Mutations in a minibinder against a MarR family transcriptional regulator, worked one at a time

The target is a MarR family transcriptional regulator, and the sequence shown may be one domain of it.

Target sequence: MKSQDVGLMLKLICLQKQESRLKNQRNSFALASNIWWDWEAAEDLYTPTTNLLTPDTSVDDWLVERYSVRALAAETGISKSQVSLSLQDMISVGLVKRDRKLGVPRTNVKALFELIIYGLRYIFPTRSGELTRGIATSIGAPVLQGKLMGAGDVIPVWPDAKGNTKGQSVEPLFKTATYAVRRDPEMYALLALIDAVRIGQPRERNLASGMLMKQMEVTQ

Starting binder sequence: NEEIEEKEREIRALRRELRRIAREIERLRENGENPKAAKKLFFRYFGKHIQAKNELEFLEMQAAQ

Structure prediction before any mutation:
Amino acid sequence: MKSQDVGLMLKLICLQKQESRLKNQRNSFALASNIWWDWEAAEDLYTPTTNLLTPDTSVDDWLVERYSVRALAAETGISKSQVSLSLQDMISVGLVKRDRKLGVPRTNVKALFELIIYGLRYIFPTRSGELTRGIATSIGAPVLQGKLMGAGDVIPVWPDAKGNTKGQSVEPLFKTATYAVRRDPEMYALLALIDAVRIGQPRERNLASGMLMKQMEVTQ
Amino acid sequence: NEEIEEKEREIRALRRELRRIAREIERLRENGENPKAAKKLFFRYFGKHIQAKNELEFLEMQAAQ
């Protein structure tokens, strides 16, 4: 298993949350609940692909396309061949299962949460580096704003030339994480909370774990 | 139900094993040793843990019928 497999499983959760909101709101004009970012807001930098719903579009057909290897690759920055291999590997381990109705891949949310809380910091440790410009993560991220930062804390960042925060560099969970979060604010929230679990002190990990559990819930 | 209790014991044993392997990965890294084999073992046991939990859910569903 590679760290990008975790990124893919998180994207599947984000898609399922978007699917649930869409079906509950029927032709909703708003598909995201919260917008978190820490990068330069140029109007043409990115457009969420979920903004193109029409009232008459078959929701099931549109949803099946969102879970295609091509669409997942485009949204995560993981190559099509690696997305396909990741799905096969995660299905064989039991971390992903295909939905009986639509045939779309679904993350085993409880199993992934256990992996993150009890295993991820040992399996995919991160390295800290020098002070740089980047996108705030862990205790410094917008999703955690005001909950974990103390006086004198150094903000961990993913290095990024257009990030809004100067802080101590940390390696993101996977190579294309900064690409993926620009396309999906919920990916940013999840990956930042996961970093607080990966690199935080015990108090920080405990708070982030509780918030991560809530953020990973797929509401019917 | 005896089957359910046996499966629950298996799941607890797998959790203990996963914690032991995770500590071994950390120990290997701290000693500058390569944790690759221990990481593979962790994911193999994590797969077994998932399978055992699925089997428990199936047994519990049957007992409720």

Every structure and every binding outcome below is computed from models, not measured, so read each effect as a prediction.

Q: I'm planning to introduce valine in place of Ile50, in the binder's second helix. What happens to binding?

A: Binding is predicted to decrease. In the reference, which here is the starting design, Ile50 packs against the target's Val93, Gly94, Leu95 and Ala111. Val50 keeps only the contact with Gly94. Elsewhere, the binder's Arg15 gains a hydrogen bond to the target's Tyr118 and packs on it, but the variant still ranks lower. The likely reason is size: valine is one carbon shorter than isoleucine and here covers less of a mostly nonpolar patch. Ile50 stays.

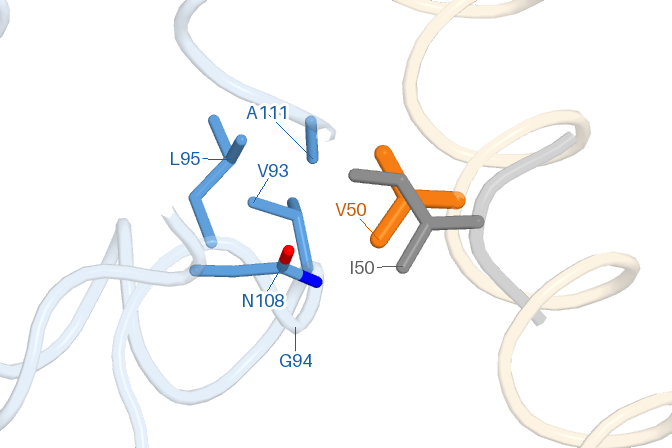
Valine (orange) in place of the binder's Ile50 (gray), with the target's Val93, Gly94, Leu95, Asn108 and Ala111 in blue. Dashes in these pictures mark polar contacts in a single prediction; only those that persist from model to model count as bonds in the text.

Q: Does alanine in place of Phe46, also in the second helix, leave binding intact?

A: No, it is predicted to impair binding severely. Phe46 packs on the target's Leu95 and Leu115 in the reference. With Ala46, the modelling no longer settles on a dependable placement of the binder, so there are no new contacts to read. A plausible inference is that alanine, little more than a stub, leaves the space between those two leucines poorly filled. The reference keeps Phe46.

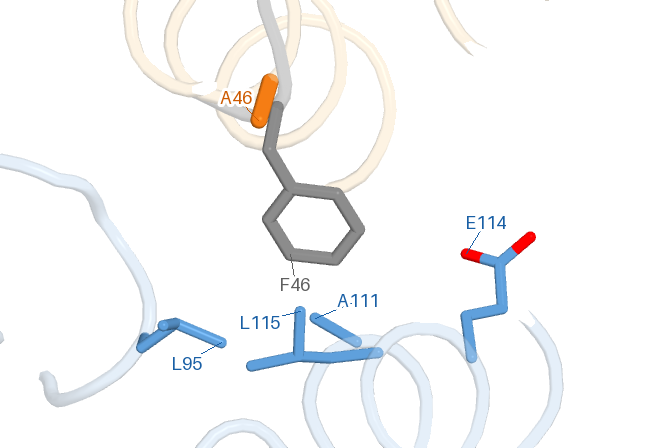
Alanine in place of the binder's Phe46, laid onto the earlier design's pose, near the target's Leu95, Ala111, Glu114 and Leu115.

Q: After four mutations together, asparagine in place of Arg15, glutamate in place of Phe42, leucine in place of Phe43 and aspartate in place of Phe46, does the binder bind the target more or less avidly?

A: Far less avidly, by prediction. In the reference, Arg15 in the first helix makes only marginal contact with the target's Glu114. The three phenylalanines, all in the second helix, do more: Phe42 packs on Leu115 and Ile123, Phe43 on Met1 and Ile123, and Phe46 on Leu95 and Leu115. The variant has no reliable modelled pose. Putting two acidic side chains where aromatic ones met nonpolar residues probably hurts, but the four mutations arrive together and their shares cannot be separated. None is kept.

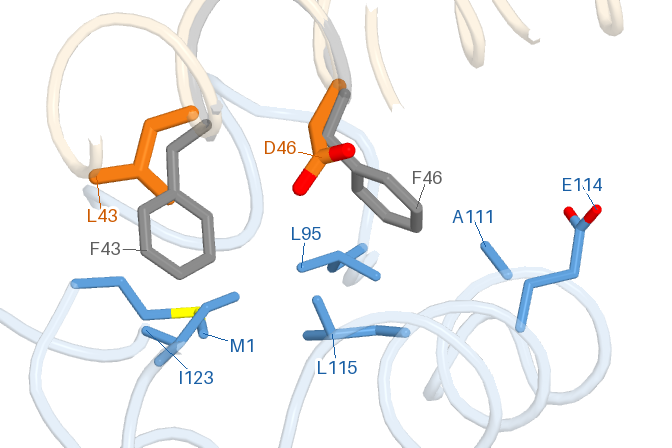
Leucine in place of the binder's Phe43 and aspartate in place of Phe46, laid onto the earlier design's pose, near the target's Met1, Leu95, Ala111, Glu114, Leu115 and Ile123.

Q: Would it be possible for you to tell me how binding shifts, if at all, with the variant carrying glutamine in place of Lys39, near the start of the second helix?

A: It is predicted to shift downward. Lys39 hydrogen-bonds to the backbone of the target's Ile123 and packs on that residue. Gln39 does both and adds a hydrogen bond to the backbone of Tyr122, so its own contacts look no poorer. The neighbours change instead: Phe42 loses Leu115, Phe43 exchanges Ile123 for Val93 and Leu95, and Ile50 loses Val93. These contacts do not clearly explain the drop. Lys39 remains in the reference.

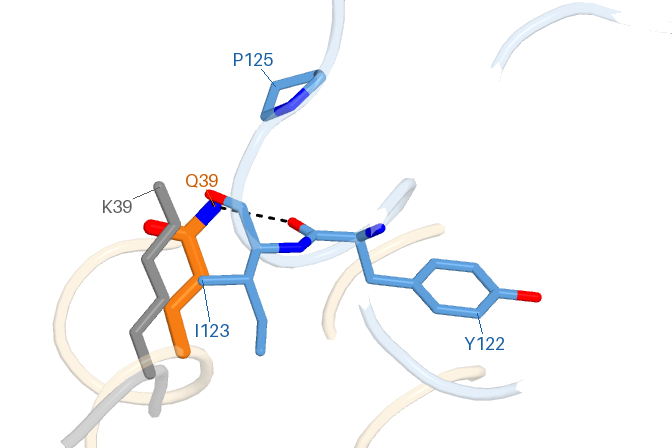
Glutamine in place of the binder's Lys39, with the target's Tyr122, Ile123 and Pro125.

Q: Is the variant with tryptophan in place of Arg15, in the first helix, a stronger binder?

A: Yes, it is predicted to be stronger. Arg15 hardly touches the target in the reference, with only a glancing approach to Glu114. Trp15 packs on the target's Tyr118. The probable gain is a broad aromatic surface set against another aromatic residue, where the arginine had been doing little. Trp15 is carried forward, and this variant becomes the reference.

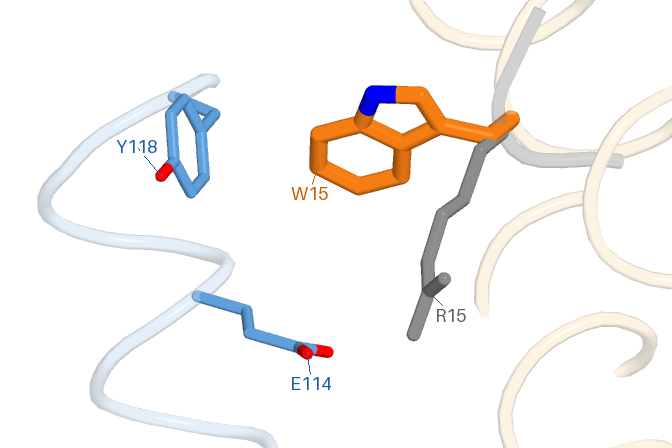
Tryptophan in place of the binder's Arg15, with the target's Glu114 and Tyr118.

Q: Does glutamine in place of Lys39, now alongside Trp15, leave the binding affinity of the binder intact?

A: No, affinity is predicted to drop, and by a large margin. Lys39 again starts with a hydrogen bond to the backbone of the target's Ile123 and packing on that residue. Gln39 keeps the packing but moves its hydrogen bond to the backbone of Tyr122. Around it, Phe42 trades Leu115 for Gly119, while Phe43 gives up Leu115 and Ile123 and takes up Val93 and Leu95. The local exchange looks nearly even, so the contacts alone do not account for so large a loss. Lys39 stays.

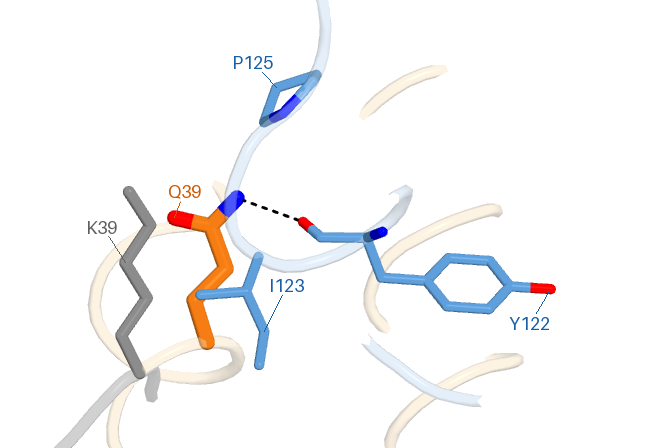
Glutamine in place of the binder's Lys39 in the design carrying Trp15, with the target's Tyr122, Ile123 and Pro125.

Q: I'm planning to introduce valine in place of Ile50 in this Trp15 reference. What happens to binding?

A: Binding is predicted to decrease greatly. Ile50 packs on the target's Val93, Gly94, Leu95 and Ala111, whereas Val50 retains only Gly94. The binder's Phe43 also loses its contact with Leu115. As in the starting design, the shorter side chain appears to leave nonpolar target surface uncovered. Ile50 is retained.

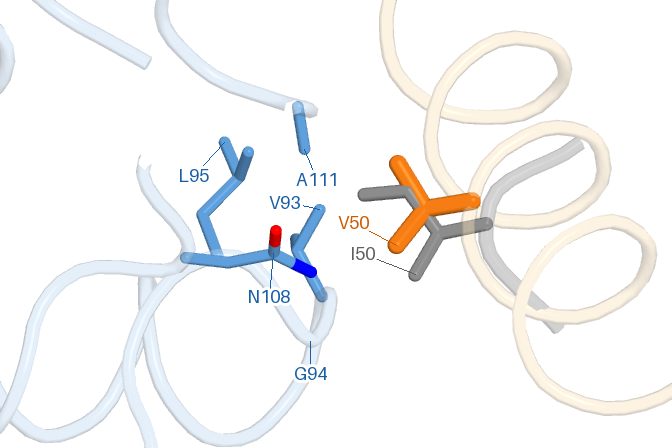
Valine in place of the binder's Ile50 in the design carrying Trp15, with the target's Val93, Gly94, Leu95, Asn108 and Ala111.

Q: Does isoleucine in place of Gly47, in the middle of the second helix, leave binding intact?

A: No, it is predicted to impair binding badly. Gly47 has no side chain and only skims the target's Val93. Ile47 does pack on Val93, and Phe46 gains contact with Glu114. Against that, Phe42 swaps Leu115 for Gly119, and Phe43 loses both Leu115 and Ile123. The inference is that a bulky side chain does not fit where the helix comes close to the target, and that its neighbours are displaced. Gly47 stays.

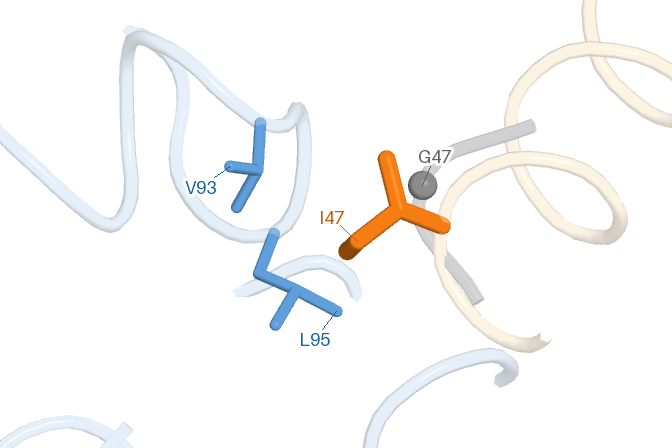
Isoleucine in place of the binder's Gly47, with the target's Val93 and Leu95.

Q: After glycine in place of Arg29, tyrosine in place of Phe43, tryptophan in place of His49 and valine in place of Ile50, all at once, does the binder bind the target more or less avidly?

A: Much less avidly, the prediction says. In the reference, Arg29 in the first helix hydrogen-bonds to the backbone of the target's Tyr122 and packs on Pro125. In the second helix, Phe43 packs on Met1, Leu115 and Ile123, His49 lies only loosely near Glu114, and Ile50 covers Val93, Gly94, Leu95 and Ala111. The variant yields no dependable pose. Valine at position 50 is already predicted to be very costly alone in this same reference, so it may contribute here, but the other three mutations cannot be judged separately. None is adopted.

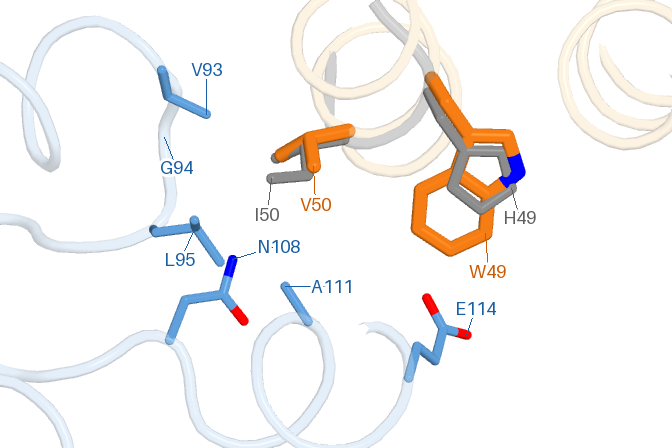
Valine in place of the binder's Ile50 and tryptophan in place of His49, laid onto the earlier design's pose, near the target's Val93, Gly94, Leu95, Asn108, Ala111 and Glu114.

Q: Would it be possible for you to tell me how binding shifts, if at all, with the variant carrying isoleucine in place of Ala22, glutamine in place of Lys39, isoleucine in place of Phe43 and lysine in place of His49?

A: It is predicted to shift upward. Ile22, in the first helix, packs on the target's Tyr122, as Ala22 did. Gln39 hydrogen-bonds to the backbone of Tyr122 and packs on Ile123. Ile43 keeps Met1 and Ile123 but not Leu115. Lys49 forms a salt bridge with Glu114, which His49 barely reached, while Lys53 gives up its own salt bridge to that residue. Trp15 also reaches Glu114, Ile25 gains Tyr122, Phe42 moves from Leu115 to Gly119, and Phe46 loses Leu95. Pairing a positive charge with Glu114 is a sensible contributor, but no single mutation can be credited. Glutamine at position 39 was predicted to be harmful alone, so its effect seems to depend on its surroundings. All four are carried forward with Trp15 as the new reference.

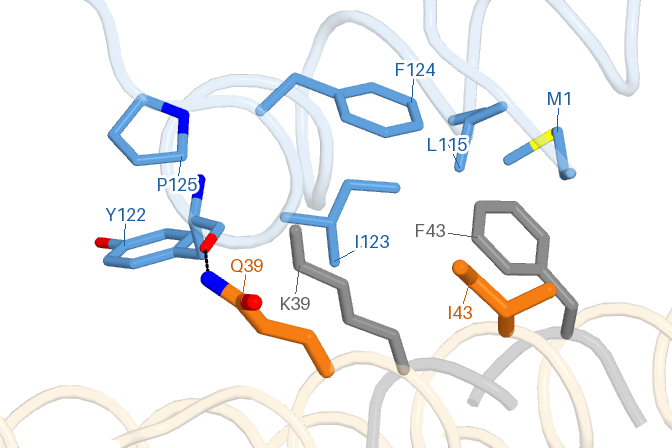
Isoleucine in place of the binder's Phe43 and glutamine in place of Lys39, with the target's Met1, Leu115, Tyr122, Ile123, Phe124 and Pro125.

Q: Is the variant with valine in place of Ile50, in this new reference, a stronger binder?

A: Yes, stronger by prediction. Ile50 packs on the target's Val93, Gly94, Leu95 and Ala111. This time Val50 keeps all of these except Val93. In addition, the binder's Asn54 gains hydrogen bonds to the backbone of Gly94 and to Asn108. The likely difference from the earlier attempts is that the smaller side chain still covers most of its nonpolar patch in this background, while Asn54 adds polar contacts nearby. Val50 joins the reference.

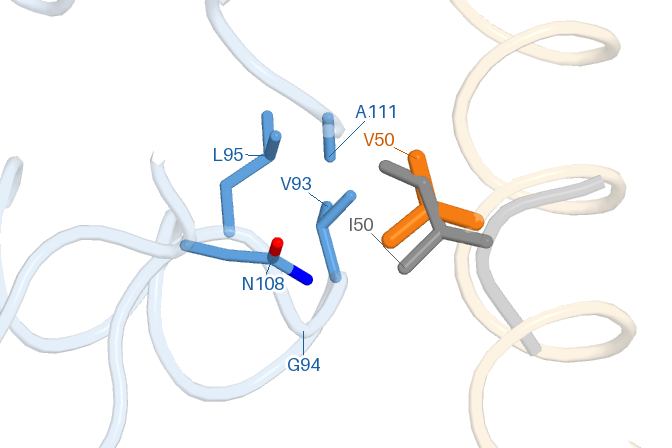
Valine in place of the binder's Ile50 in the design carrying Ile22, Gln39, Ile43 and Lys49, with the target's Val93, Gly94, Leu95, Asn108 and Ala111.

Q: Does a set of four mutations, leucine in place of Ile25, methionine in place of Gln39, histidine in place of Phe42 and proline in place of Asn54, leave the binding affinity of the binder intact?

A: No, affinity is predicted to drop steeply. In the reference, Ile25 packs on the target's Tyr122, Gln39 hydrogen-bonds to the backbone of Tyr122 and packs on Ile123, Phe42 packs on Gly119 and Ile123, and Asn54 hydrogen-bonds to the backbone of Gly94 and to Asn108. The variant has no trustworthy pose. Proline usually disrupts a helix and cannot replace asparagine's side-chain hydrogen bonds, so it is a reasonable suspect, but the set does not isolate it. All four original residues stay.

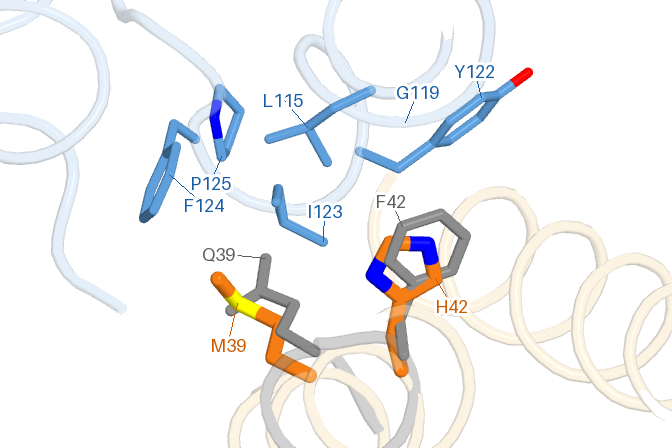
Histidine in place of the binder's Phe42 and methionine in place of Gln39, laid onto the earlier design's pose, near the target's Leu115, Gly119, Tyr122, Ile123, Phe124 and Pro125.

Q: I'm planning to introduce serine in place of Ile25, in the first helix. What happens to binding?

A: Binding is predicted to decrease. Ile25 packs on the target's Tyr122, and Ser25 only grazes it. Serine is smaller and more polar, so it probably offers that aromatic ring too little nonpolar surface. No other contact change stands out. The reference keeps Ile25.

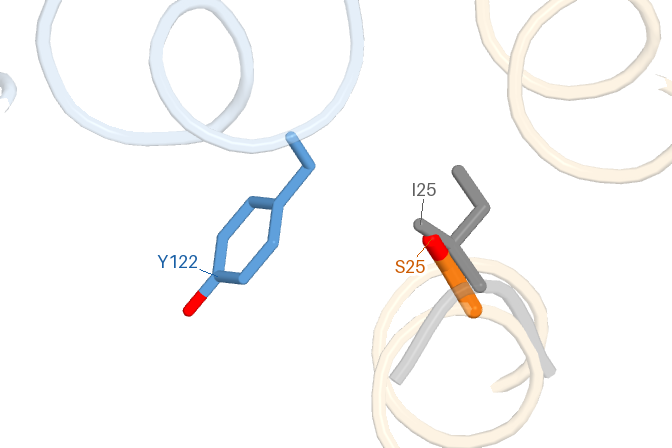
Serine in place of the binder's Ile25, with the target's Tyr122.

Q: Does isoleucine in place of Phe46 leave binding intact?

A: No, it is predicted to impair binding heavily. Phe46 packs on the target's Glu114 and Leu115 in the current reference, while Ile46 makes only faint contact with Ala111 and Leu115. Lys53 gains a salt bridge with Glu114, but Val50 loses Leu95, and the hydrogen bonds from Gln51 to the backbone of Ser92 and from Asn54 to the backbone of Gly94 disappear. Isoleucine is nonpolar too, so the shortfall probably lies in losing the larger aromatic ring. Phe46 stays.

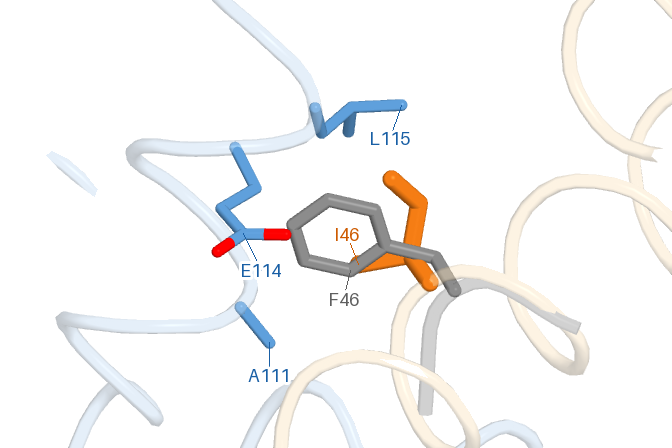
Isoleucine in place of the binder's Phe46, with the old binder laid onto the new pose, near the target's Ala111, Glu114 and Leu115.

Q: After phenylalanine in place of Ile43, which restores the starting residue at that position, does the binder bind the target more or less avidly?

A: Less avidly, it is predicted. Ile43 packs on the target's Met1 and Ile123. Phe43 holds on to Met1 but exchanges Ile123 for Val93 and Leu95. Meanwhile Val50 loses Leu95, and Asn54 loses its hydrogen bond to the backbone of Gly94. The larger ring may be crowding Val50 out of its place on Leu95. Ile43 is kept.

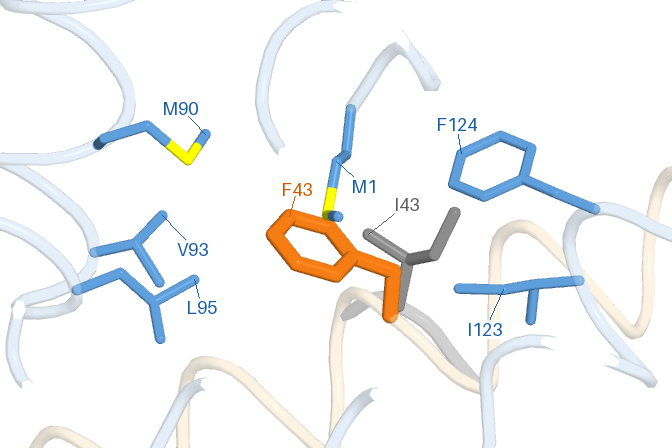
Phenylalanine in place of the binder's Ile43, with the target's Met1, Met90, Val93, Leu95, Ile123 and Phe124.

Q: Would it be possible for you to tell me how binding shifts, if at all, with the variant carrying arginine in place of Val50?

A: It is predicted to shift sharply downward. Val50 packs on the target's Gly94, Leu95 and Ala111, and Arg50 keeps only Ala111. Three hydrogen bonds vanish as well: Glu26 to Tyr122, Gln51 to the backbone of Ser92, and Asn54 to the backbone of Gly94. A long, charged side chain is probably a poor match for this compact, largely nonpolar spot. Val50 remains.

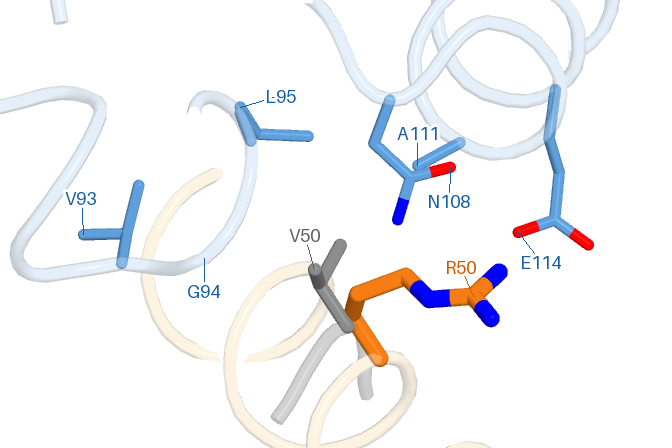
Arginine in place of the binder's Val50, with the target's Val93, Gly94, Leu95, Asn108, Ala111 and Glu114.

Q: Is the variant with histidine in place of Arg29, in the first helix, a stronger binder?

A: No, it is predicted to bind about as well. In the current reference, Arg29 comes only lightly against the target's Arg121 and Pro125, and His29 has no lasting contact with the target. With so little contact to lose, a near-neutral result is unsurprising. The reference keeps Arg29.

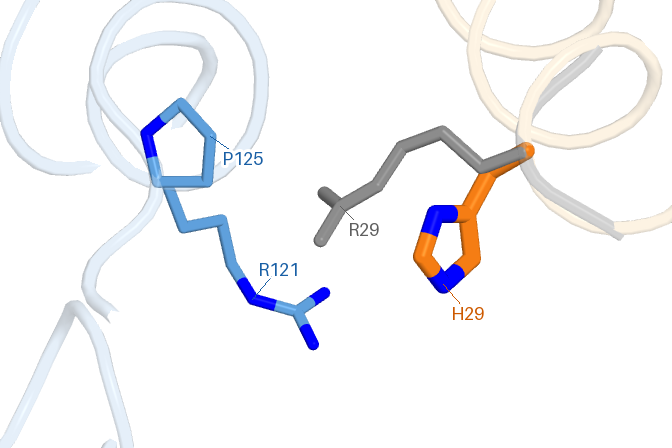
Histidine in place of the binder's Arg29, with the target's Arg121 and Pro125.

Q: Does histidine in place of Phe46 leave the binding affinity of the binder intact?

A: No, affinity is predicted to drop. Phe46 packs on the target's Glu114 and Leu115, and His46 keeps only Leu115. Lys53 gains a salt bridge with Glu114, yet Asn54 loses its hydrogen bond to the backbone of Gly94. Histidine is aromatic but smaller and more polar than phenylalanine, which probably makes it a weaker partner for this nonpolar contact. Phe46 stays.

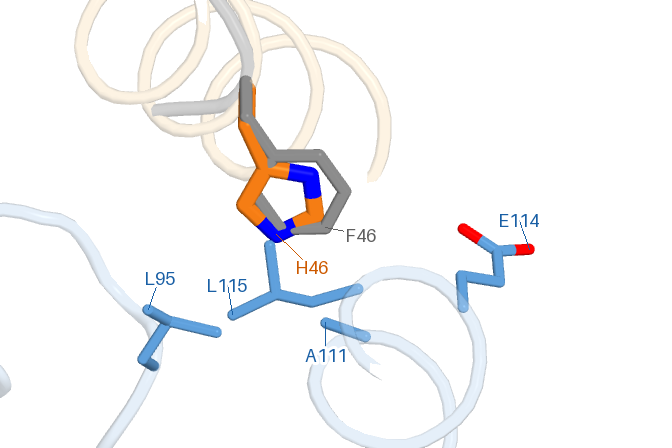
Histidine in place of the binder's Phe46, with the target's Leu95, Ala111, Glu114 and Leu115.

The best design overall is therefore the reference that gained Val50. It differs from the start by Trp15, Ile22, Gln39, Ile43, Lys49 and Val50, and it is predicted to bind far better than the starting design.

Final binder sequence: NEEIEEKEREIRALWRELRRIIREIERLRENGENPKAAQKLFIRYFGKKVQAKNELEFLEMQAAQ

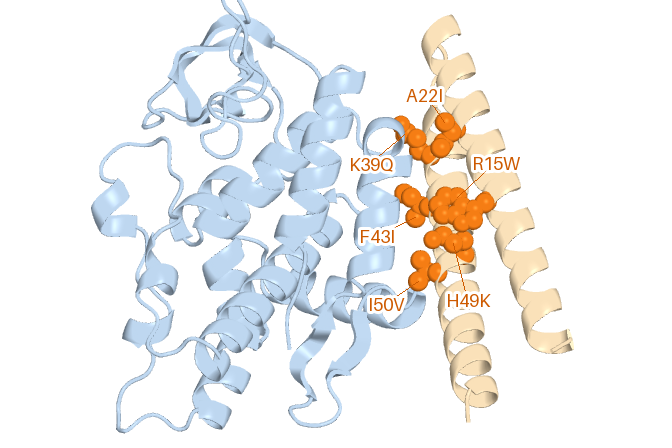
The whole final complex, with the target in pale blue, the binder in pale orange and the side chains that differ from the start as orange spheres.

Taken together, the predictions favor a binder that lays two helices over a mostly nonpolar surface edged with a few polar anchor points. Position 46 gives the clearest lesson: it wants phenylalanine, since alanine, isoleucine and histidine each lower predicted binding when tried alone. Position 25 favors a nonpolar side chain such as isoleucine against the target's Tyr122, and serine is too small and polar. Position 15 favors tryptophan, which packs on Tyr118. Position 47 is best left as glycine, because isoleucine there is predicted to be very harmful.

Position 50 needs a compact nonpolar side chain, and arginine should be avoided. Whether isoleucine or valine is better depends on the neighbours: isoleucine is favored in the two earlier backgrounds, valine in the later one. Position 43 also depends on context, with isoleucine favored over phenylalanine in the final background. Glutamine at position 39 is predicted to hurt alone but belongs to a combination that helps, so it should not be transplanted by itself.

Other lessons are more tentative. Lysine at position 49 offers a positive charge to the target's Glu114, and isoleucine at position 22 packs on Tyr122, but both arrived in a group. Phenylalanine at position 42 and asparagine at position 54 make useful-looking contacts, though their replacements were tested only in groups. Position 29 tolerates histidine in the final background. In general, the predictions advise against placing charge or excess bulk where the second helix meets the nonpolar surface, and against changing several contact residues at once when the aim is to learn which one matters.